# Shaping a minibinder against ubiquinone biosynthesis O-methyltransferase

Let's begin with a phenylalanine. It sits in a loop of our target, ubiquinone biosynthesis O-methyltransferase, just before a short stretch of strand. Across that strand and the neighbouring loops lies a two-helix minibinder of 70 residues.

Here is the target: MENTTRKQHWENIYQTKELSEVSWYQPTPTTSLEFFKQFNIPTNAMIIDIGGGDSFLADHLLALGYSDITVLDISEAALEKAKKRLGNKAAKIKWIVADAANFNPTEQYDFWHDRAAFHFLTQEEEIKNYINTISKTVKPNGIVVIGTFSENGPKKCSGIEIKQYNETSLTNLLKDNFEKINCITVDHKTPFDTIQNFIFCSFRKK

And here is the starting binder: NESNQFVINEQIENVEHEAESLEESAKKIQEALKNGGNLKEILKMIEEYIEKAKRLQRALPKLIKRMEKQ

The two are predicted to dock like this:
Amino acid sequence: MENTTRKQHWENIYQTKELSEVSWYQPTPTTSLEFFKQFNIPTNAMIIDIGGGDSFLADHLLALGYSDITVLDISEAALEKAKKRLGNKAAKIKWIVADAANFNPTEQYDFWHDRAAFHFLTQEEEIKNYINTISKTVKPNGIVVIGTFSENGPKKCSGIEIKQYNETSLTNLLKDNFEKINCITVDHKTPFDTIQNFIFCSFRKK
Amino acid sequence: NESNQFVINEQIENVEHEAESLEESAKKIQEALKNGGNLKEILKMIEEYIEKAKRLQRALPKLIKRMEKQ
């Protein structure tokens, strides 16, 4: 009764909402796709997209010839919408229903991508668990890209609190095992003609 | 209806953020003028303020239209 969970929150949203109606709707994830080009990621790279059930990134990666894509989301409903959209192509993707803050992967990855999922982890233990999982799971020389609301972005999303980041605070989380490559800020235009400012930081596993 | 109310609430949330951002932008311009700041930098701040105001101008009719569909 008092324990509204992140899982329950997202399941309710994706069971009742069209993707084109939510503020994070992005049919072409240009910024995310540019990282694959920038780092010359081979098409056989093992890719995981955290919180990717409501994203079109997997659709575009498949079209670009990437063959080892995992999509993780806390919401089964979000993943079912993505599978329906992809049709028989959904069989080419590994689907995981899990909380990213409590996830024990059995594979290691060349590319860890997270846009707007990490910033919903507002508890220190959740953040620690997430960072520890990246550190254990990303291969040597592997790439991590994390995009969150910046300090100039909103403080909430979907009616719940998020944690904003800047270059320093994101870098400090990963500095033990990762070398920062670059941080950029990007404006996301919502379906409502409002702007959500993001920061994307990329890292390489030492 | 209930599903439309979620979208309305999210629109309000984002419009509130735009309004807060506009207020912050205005304060920065005022401070820069008081401190004798660089005029080219102040012009850029004013241009940014105007763009934020235009976004708010475009977003409010969309919100009103959605609220009227309830």
């Amino acid at each position: 009764m008092e324990n509204t969970t992140r899982k329950q929150h997202w399941e309710n949203i994706y069971q009742t909402k069209e993707l084109s109606e939510v503020s994070w709707y992005q049919p072409t994830p240009t910024t995310s796709l540019e990282f694959f080009k920038q780092f010359n990621i081979p098409t056989n790279a093992m890719i995981i997209d955290i919180g990717g059930g409501d994203s079109f990134l997997a659709d575009h990666l498949l079209a670009l010839g990437y063959s080892d894509i995992t999509v993780l989301d806390i919401s089964e409903a979000a993943l079912e919408k993505a599978k329906k959209r992809l049709g028989n192509k959904a069989a080419k993707i590994k689907w995981i229903v899990a909380d990213a803050a409590n996830f024990n992967p059995t594979e290691q990855y060349d590319f860890w991508h997270d846009r707007a999922a990490f910033h919903f982890l507002t508890q220190e233990e959740e953040i620690k668990n997430y960072i520890n999982t990246i550190s254990k799971t990303v291969k040597p020389n592997g790439i991590v890209v994390i995009g969150t609301f910046s300090e100039n972005g909103p403080k909430k999303c979907s009616g719940i609190e998020i944690k904003q980041y800047n270059e320093t605070s994101l870098t400090n989380l990963l500095k033990d095992n990762f070398e920062k490559i670059n941080c950029i800020t990007v404006d996301h235009k919502t379906p409502f003609d409002t702007i959500q400012n993001f920061i994307f930081c990329s890292f390489r596993k030492k | 209806n209930e599903s439309n109310q979620f979208v309305i609430n999210e629109q309000i949330e984002n419009v509130e953020h735009e309004a807060e951002s506009l207020e912050e932008s205005a304060k920065k311009i005022q401070e820069a003028l008081k401190n004798g700041g660089n005029l080219k930098e102040i012009l850029k701040m004013i241009e940014e303020y105007i763009e934020k105001a235009k976004r708010l101008q475009r977003a409010l009719p969309k919100l009103i239209k959605r609220m009227e569909k309830q």

Our phenylalanine is the target's Phe192. At each step, a script makes edits to the best binder so far, which we call the parent. All the structures and binding outcomes are computational estimates, and none has been measured.

## Step 1: Glu18Lys/Arg55Val/Ala59Gln/Lys62Ile

In this variant, predicted recognition of the target is far poorer. In the parent, Glu18 hydrogen-bonds to the backbone of target Ile195, Arg55 rests against that same residue, and Lys62 forms a salt bridge with target Asp193. The variant cannot be placed reliably, so we can only infer that it loses this grip on the strand.

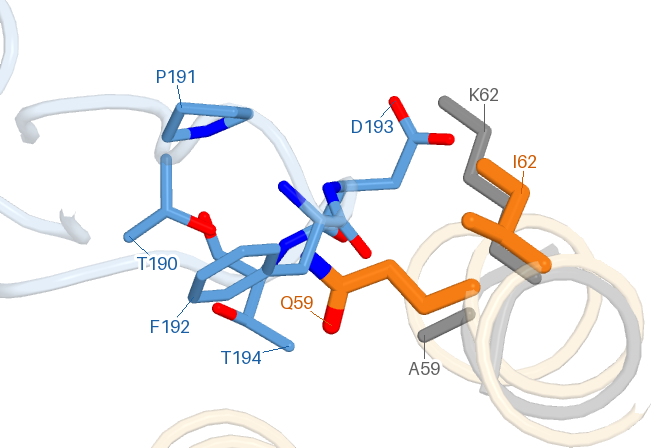
Lys62Ile and Ala59Gln are laid onto the parent's pose near target Phe192, Asp193 and Thr194, with old side chains gray, new ones orange and target residues blue. Only one of the repeated predictions is pictured each time, with dashes for its possible hydrogen bonds; the text counts only contacts that most of the models share.

## Step 2: Phe6Asn/Glu10Tyr/Asn14Met/Glu18Thr

These edits greatly weaken predicted binding. The parent's Glu10, Asn14 and Glu18 hydrogen-bond to target Ser23, Gln196 and Ile195, respectively. All change at once, along with Phe6, and with no dependable pose we cannot apportion the blame.

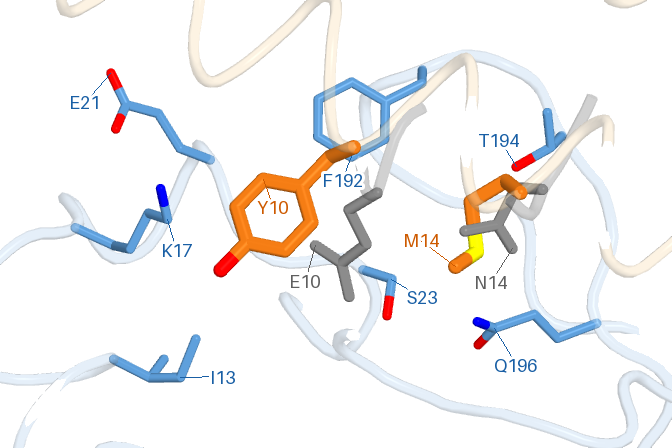
Glu10Tyr and Asn14Met appear with target Ser23, Phe192 and Gln196.

## Step 3: Ser3Ala/Asn14Pro/Lys54Glu/Arg66Lys

This variant, the prediction says, may well bind less tightly than the parent. No clear pose emerges, but proline is a natural suspect. It gives up Asn14's hydrogen bond to target Gln196 and, lacking a backbone amide hydrogen, may distort the first helix.

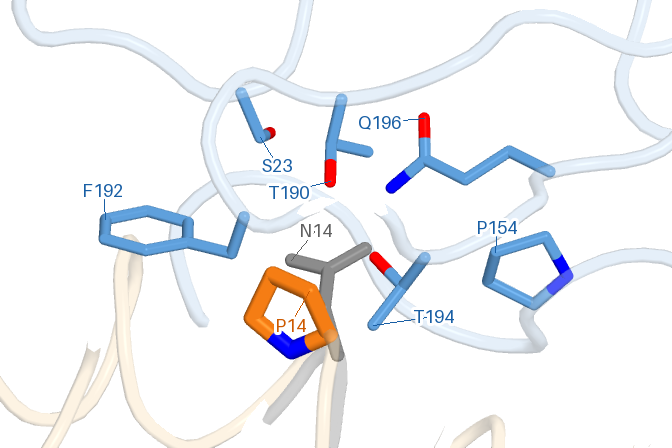
Asn14Pro is shown with target Phe192, Thr194 and Gln196.

## Step 4: Phe6Met/Arg58Phe

With these edits, affinity is expected to decrease. The parent's Phe6 lies against target Ile13, Lys17 and Ser158, and its Arg58 against target Asp193. A phenyl ring is plausibly a poorer neighbour for that carboxylate, though the variant's placement is too uncertain to tell.

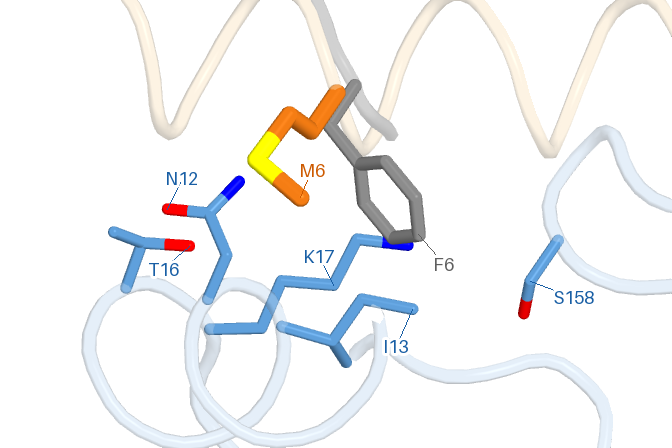
Phe6Met appears with target Ile13, Lys17 and Ser158.

## Step 5: Phe6Tyr/Arg55Trp

Here, modelled recognition is far poorer. Binder position 6 gains a hydroxyl, and a bulky indole replaces the arginine beside target Ile195. Either might crowd the interface, but we have no trustworthy pose to check.

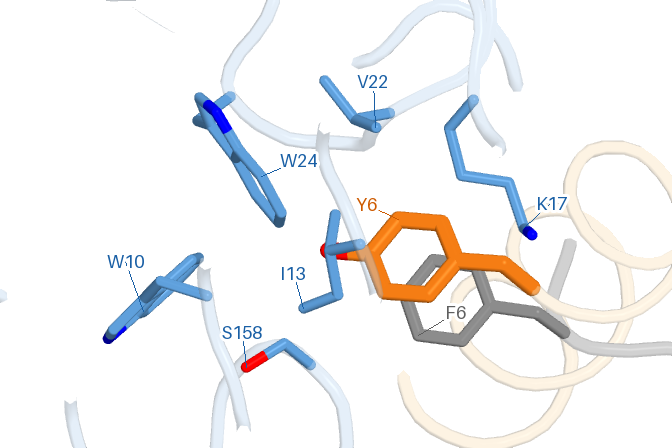
Phe6Tyr is laid onto the parent's pose among target Ile13, Lys17, Trp24 and Ser158.

## Step 6: Phe6Leu/Glu10Thr

This pair sharply weakens computed binding. The parent's Glu10 hydrogen-bonds to both the backbone and side chain of target Ser23. Threonine may be too short to do so, and is less comfortable in a helix. Again the pose is unresolved, so that remains inference.

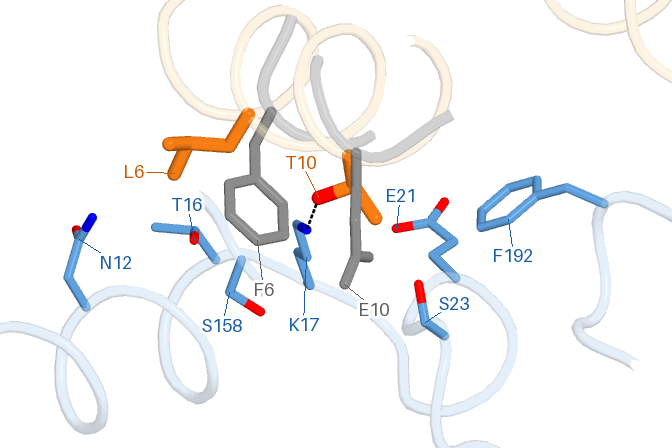
Glu10Thr and Phe6Leu are shown with target Lys17, Ser23 and Ser158.

## Step 7: Phe6Glu/Gln11Tyr/His17Gln/Lys62Phe

This variant is predicted to bind far less tightly than the parent. The parent's His17 lies against target Gly153 and Pro154 and hydrogen-bonds to the Asn152 backbone. That ring goes, as do the Phe6 ring and the charge facing target Asp193. Without a settled pose, any of these could matter.

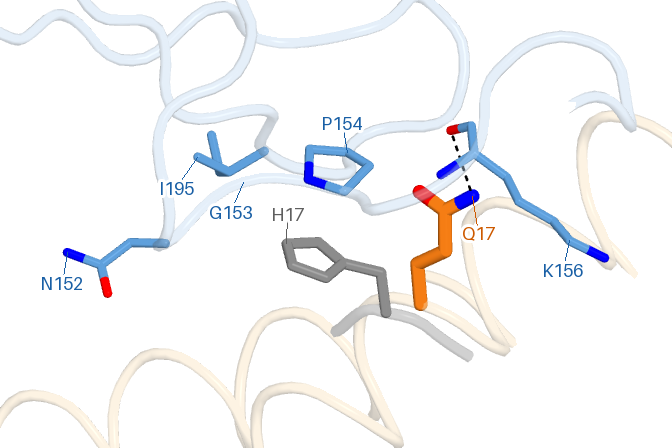
His17Gln appears with target Asn152, Gly153 and Pro154.

## Step 8: Ser3Ala/Gln11Met

With these edits, affinity is expected to increase, and this becomes our parent. Where binder Ser3 only grazes the target, Ala3 settles against target Lys17; alanine also favors a helix. Binder Met11 keeps glutamine's contact with target Phe192, which binder Asn14 now reaches too. Either edit could be responsible.

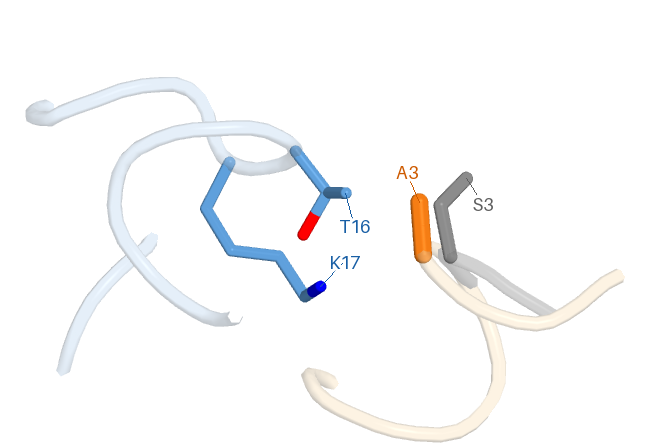
Ser3Ala is shown beside target Thr16 and Lys17.

## Step 9: Asn14Gly/Glu18Ala/Ala26Gly/Arg66Lys

In this variant, predicted recognition is poorer, so the parent stays. Gly14 loses the hydrogen bond to target Gln196, Ala18 the one to target Ile195, and Lys66 the salt bridge to target Glu21. Binder Glu13 also loses its packing against target Lys156 and Cys157, perhaps because the glycines loosen the helix.

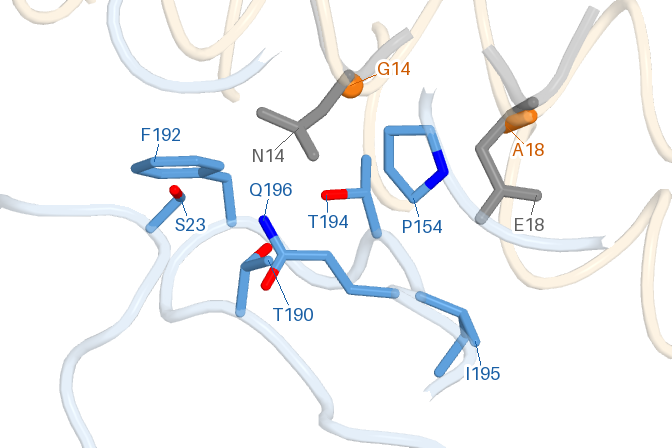
Asn14Gly and Glu18Ala appear with target Thr194, Ile195 and Gln196.

## Step 10: Met11Gln/Glu68Lys

This pair has essentially no effect on predicted binding, and we keep the parent. Glutamine and methionine both lean on target Phe192, while binder position 68 makes no lasting contact. Since undoing Met11 seems to cost little, Ala3 is the likelier source of the gain in step 8.

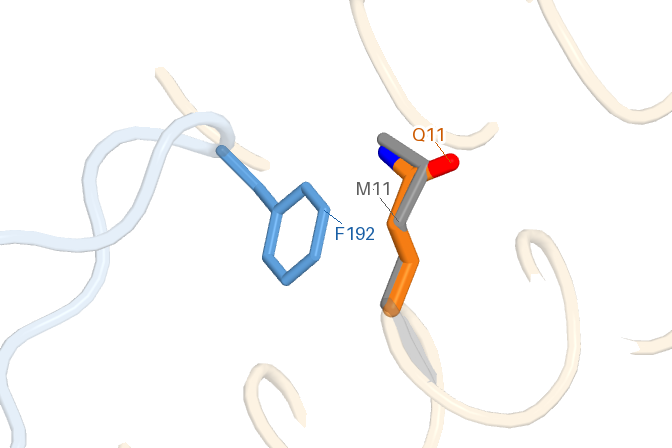
Met11Gln is shown against target Phe192.

## Step 11: Phe6Ile/Val7Thr/Glu10Leu/Pro61Lys

This variant is predicted to bind far more tightly than the parent, and takes its place. Look at binder position 10. Glutamate's hydrogen bonds to target Ser23 disappear, and leucine nestles among target Val22, Trp24, Ser158 and Phe192. That largely nonpolar patch plausibly prefers hydrocarbon to a charge that must shed water.

Meanwhile, binder Ile6 meets different neighbours, target Thr16 and Leu19. Binder Thr7 hydrogen-bonds to the backbone of target Glu21 and touches Phe192. Lys61 makes no steady contact, though removing proline may stabilize the binder's second helix. The credit belongs to the set.

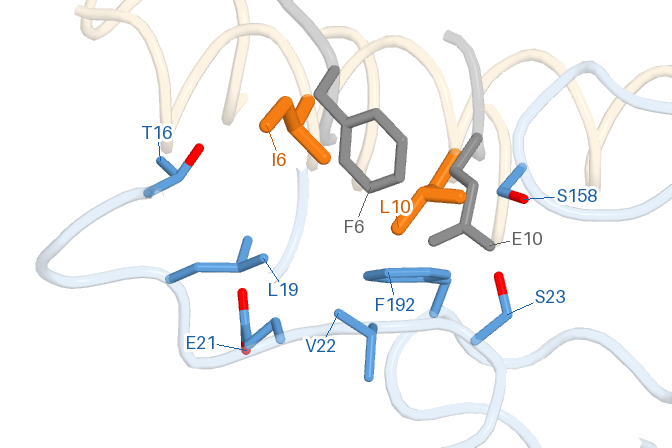
Glu10Leu and Phe6Ile appear with target Thr16, Leu19, Val22 and Phe192.

## Step 12: Asn14Ala/Val15Ile/Leu39Ile/Arg66Lys

With these edits, affinity is expected to rise, and we carry them all forward. The contacts don't explain why. Ala14 still touches target Thr194 but surrenders asparagine's hydrogen bonds, Ile15 only brushes that threonine, Ile39 stays clear of the target, and Lys66 loses the salt bridge to target Glu21. Perhaps alanine steadies the helix in a way that glycine and proline at position 14 cannot.

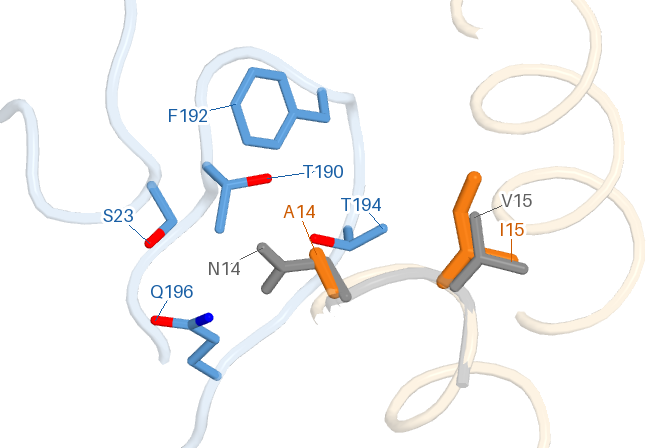
Asn14Ala and Val15Ile are shown with target Ser23, Thr194 and Gln196.

## Step 13: Asn1Ser/Asn4Leu/Leu10Glu/Ala59Thr

In this variant, computed recognition is far poorer. Binder Glu10 finds a salt bridge with target Lys17 and still touches Phe192, but abandons Val22, Trp24 and Ser158. Binder Thr7 loses its hydrogen bond too. Thr59 gains one to the backbone of target Phe192, yet the new polar contacts apparently cannot repay the losses.

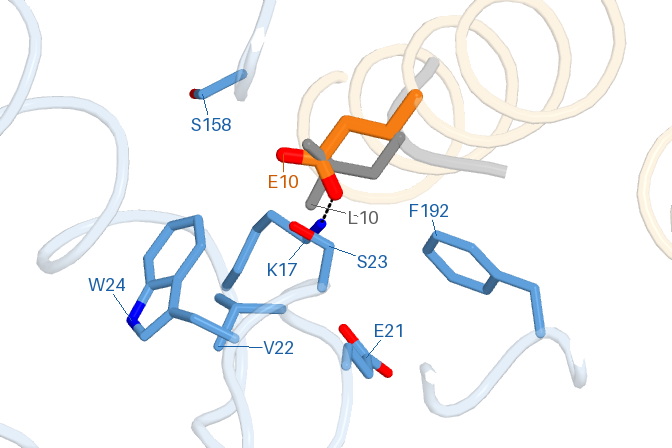
Leu10Glu appears with target Lys17, Val22, Trp24 and Phe192.

## Step 14: Glu2Pro/Thr7Val/Asn9Asp/Leu10Gln

These edits greatly weaken modelled binding. Gln10 trades leucine's packing for hydrogen bonds to target Ser23 and Ser158, hinting that even an uncharged polar group fits poorly here. But Val7 also lacks the hydroxyl for bonding to target Glu21, and Pro2 lets go of target Thr16, so the cost may be shared.

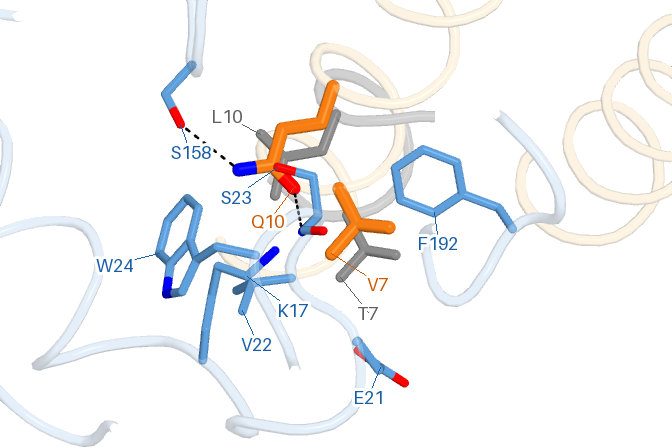
Leu10Gln and Thr7Val are shown with target Glu21, Ser23, Ser158 and Phe192.

## Step 15: Ala3Trp/Thr7Asn/His17Asp/Lys62Val

This variant is expected to bind far less tightly than the parent. It has no reliable pose, so we reason from the old contacts. Tryptophan may be too large where Ala3 meets target Leu19, and asparagine may miss Thr7's hydrogen bond. Asp17 offers target Pro154 no ring, and Val62 offers target Asp193 no charge.

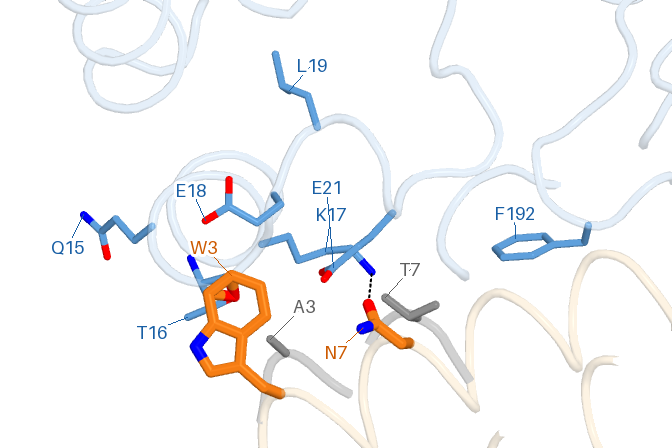
Ala3Trp and Thr7Asn appear with target Leu19, Glu21 and Phe192.

## What this target asks of a binder

The best design comes from step 12 and carries the edits of steps 8, 11 and 12. It is predicted to bind far better than the starting binder, with a confidently modelled interface.

Here is its sequence: NEANQITINLMIEAIEHEAESLEESAKKIQEALKNGGNIKEILKMIEEYIEKAKRLQRALKKLIKKMEKQ

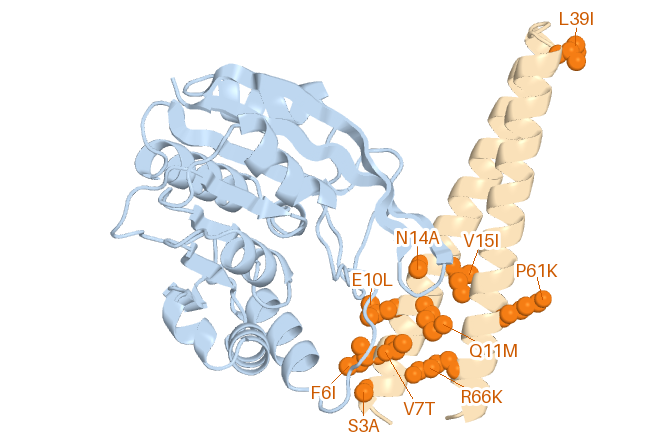
The whole final complex shows the target in pale blue and the binder in pale orange, with side chains that differ from the start as orange spheres.

So what do the predictions favor? At the centre, they favor leucine at binder position 10, among target Val22, Trp24 and Phe192. Around it, they favor a small Ala3 and an aliphatic Ile6 against target Leu19, and Thr7 bonding to the backbone of target Glu21. Binder position 11 accepts methionine or glutamine, and alanine suffices at 14.

They also favor keeping the surrounding polar residues: binder Glu13 at the backbone of target Ser158 and Gly159, Glu16 paired with target Lys156, His17 against target Pro154, and Glu18 at the backbone of target Ile195. On the second helix, long basic side chains cover the strand, with Arg55 on target Ile195 and Arg58 and Lys62 at target Asp193.

The predictions disfavor variants with a polar residue at binder position 10, proline or glycine in the middle of the first helix, or hydrophobic replacements for those basic residues. Because the edits always come in groups, each of these preferences is an inference, best supported in the combination we see here.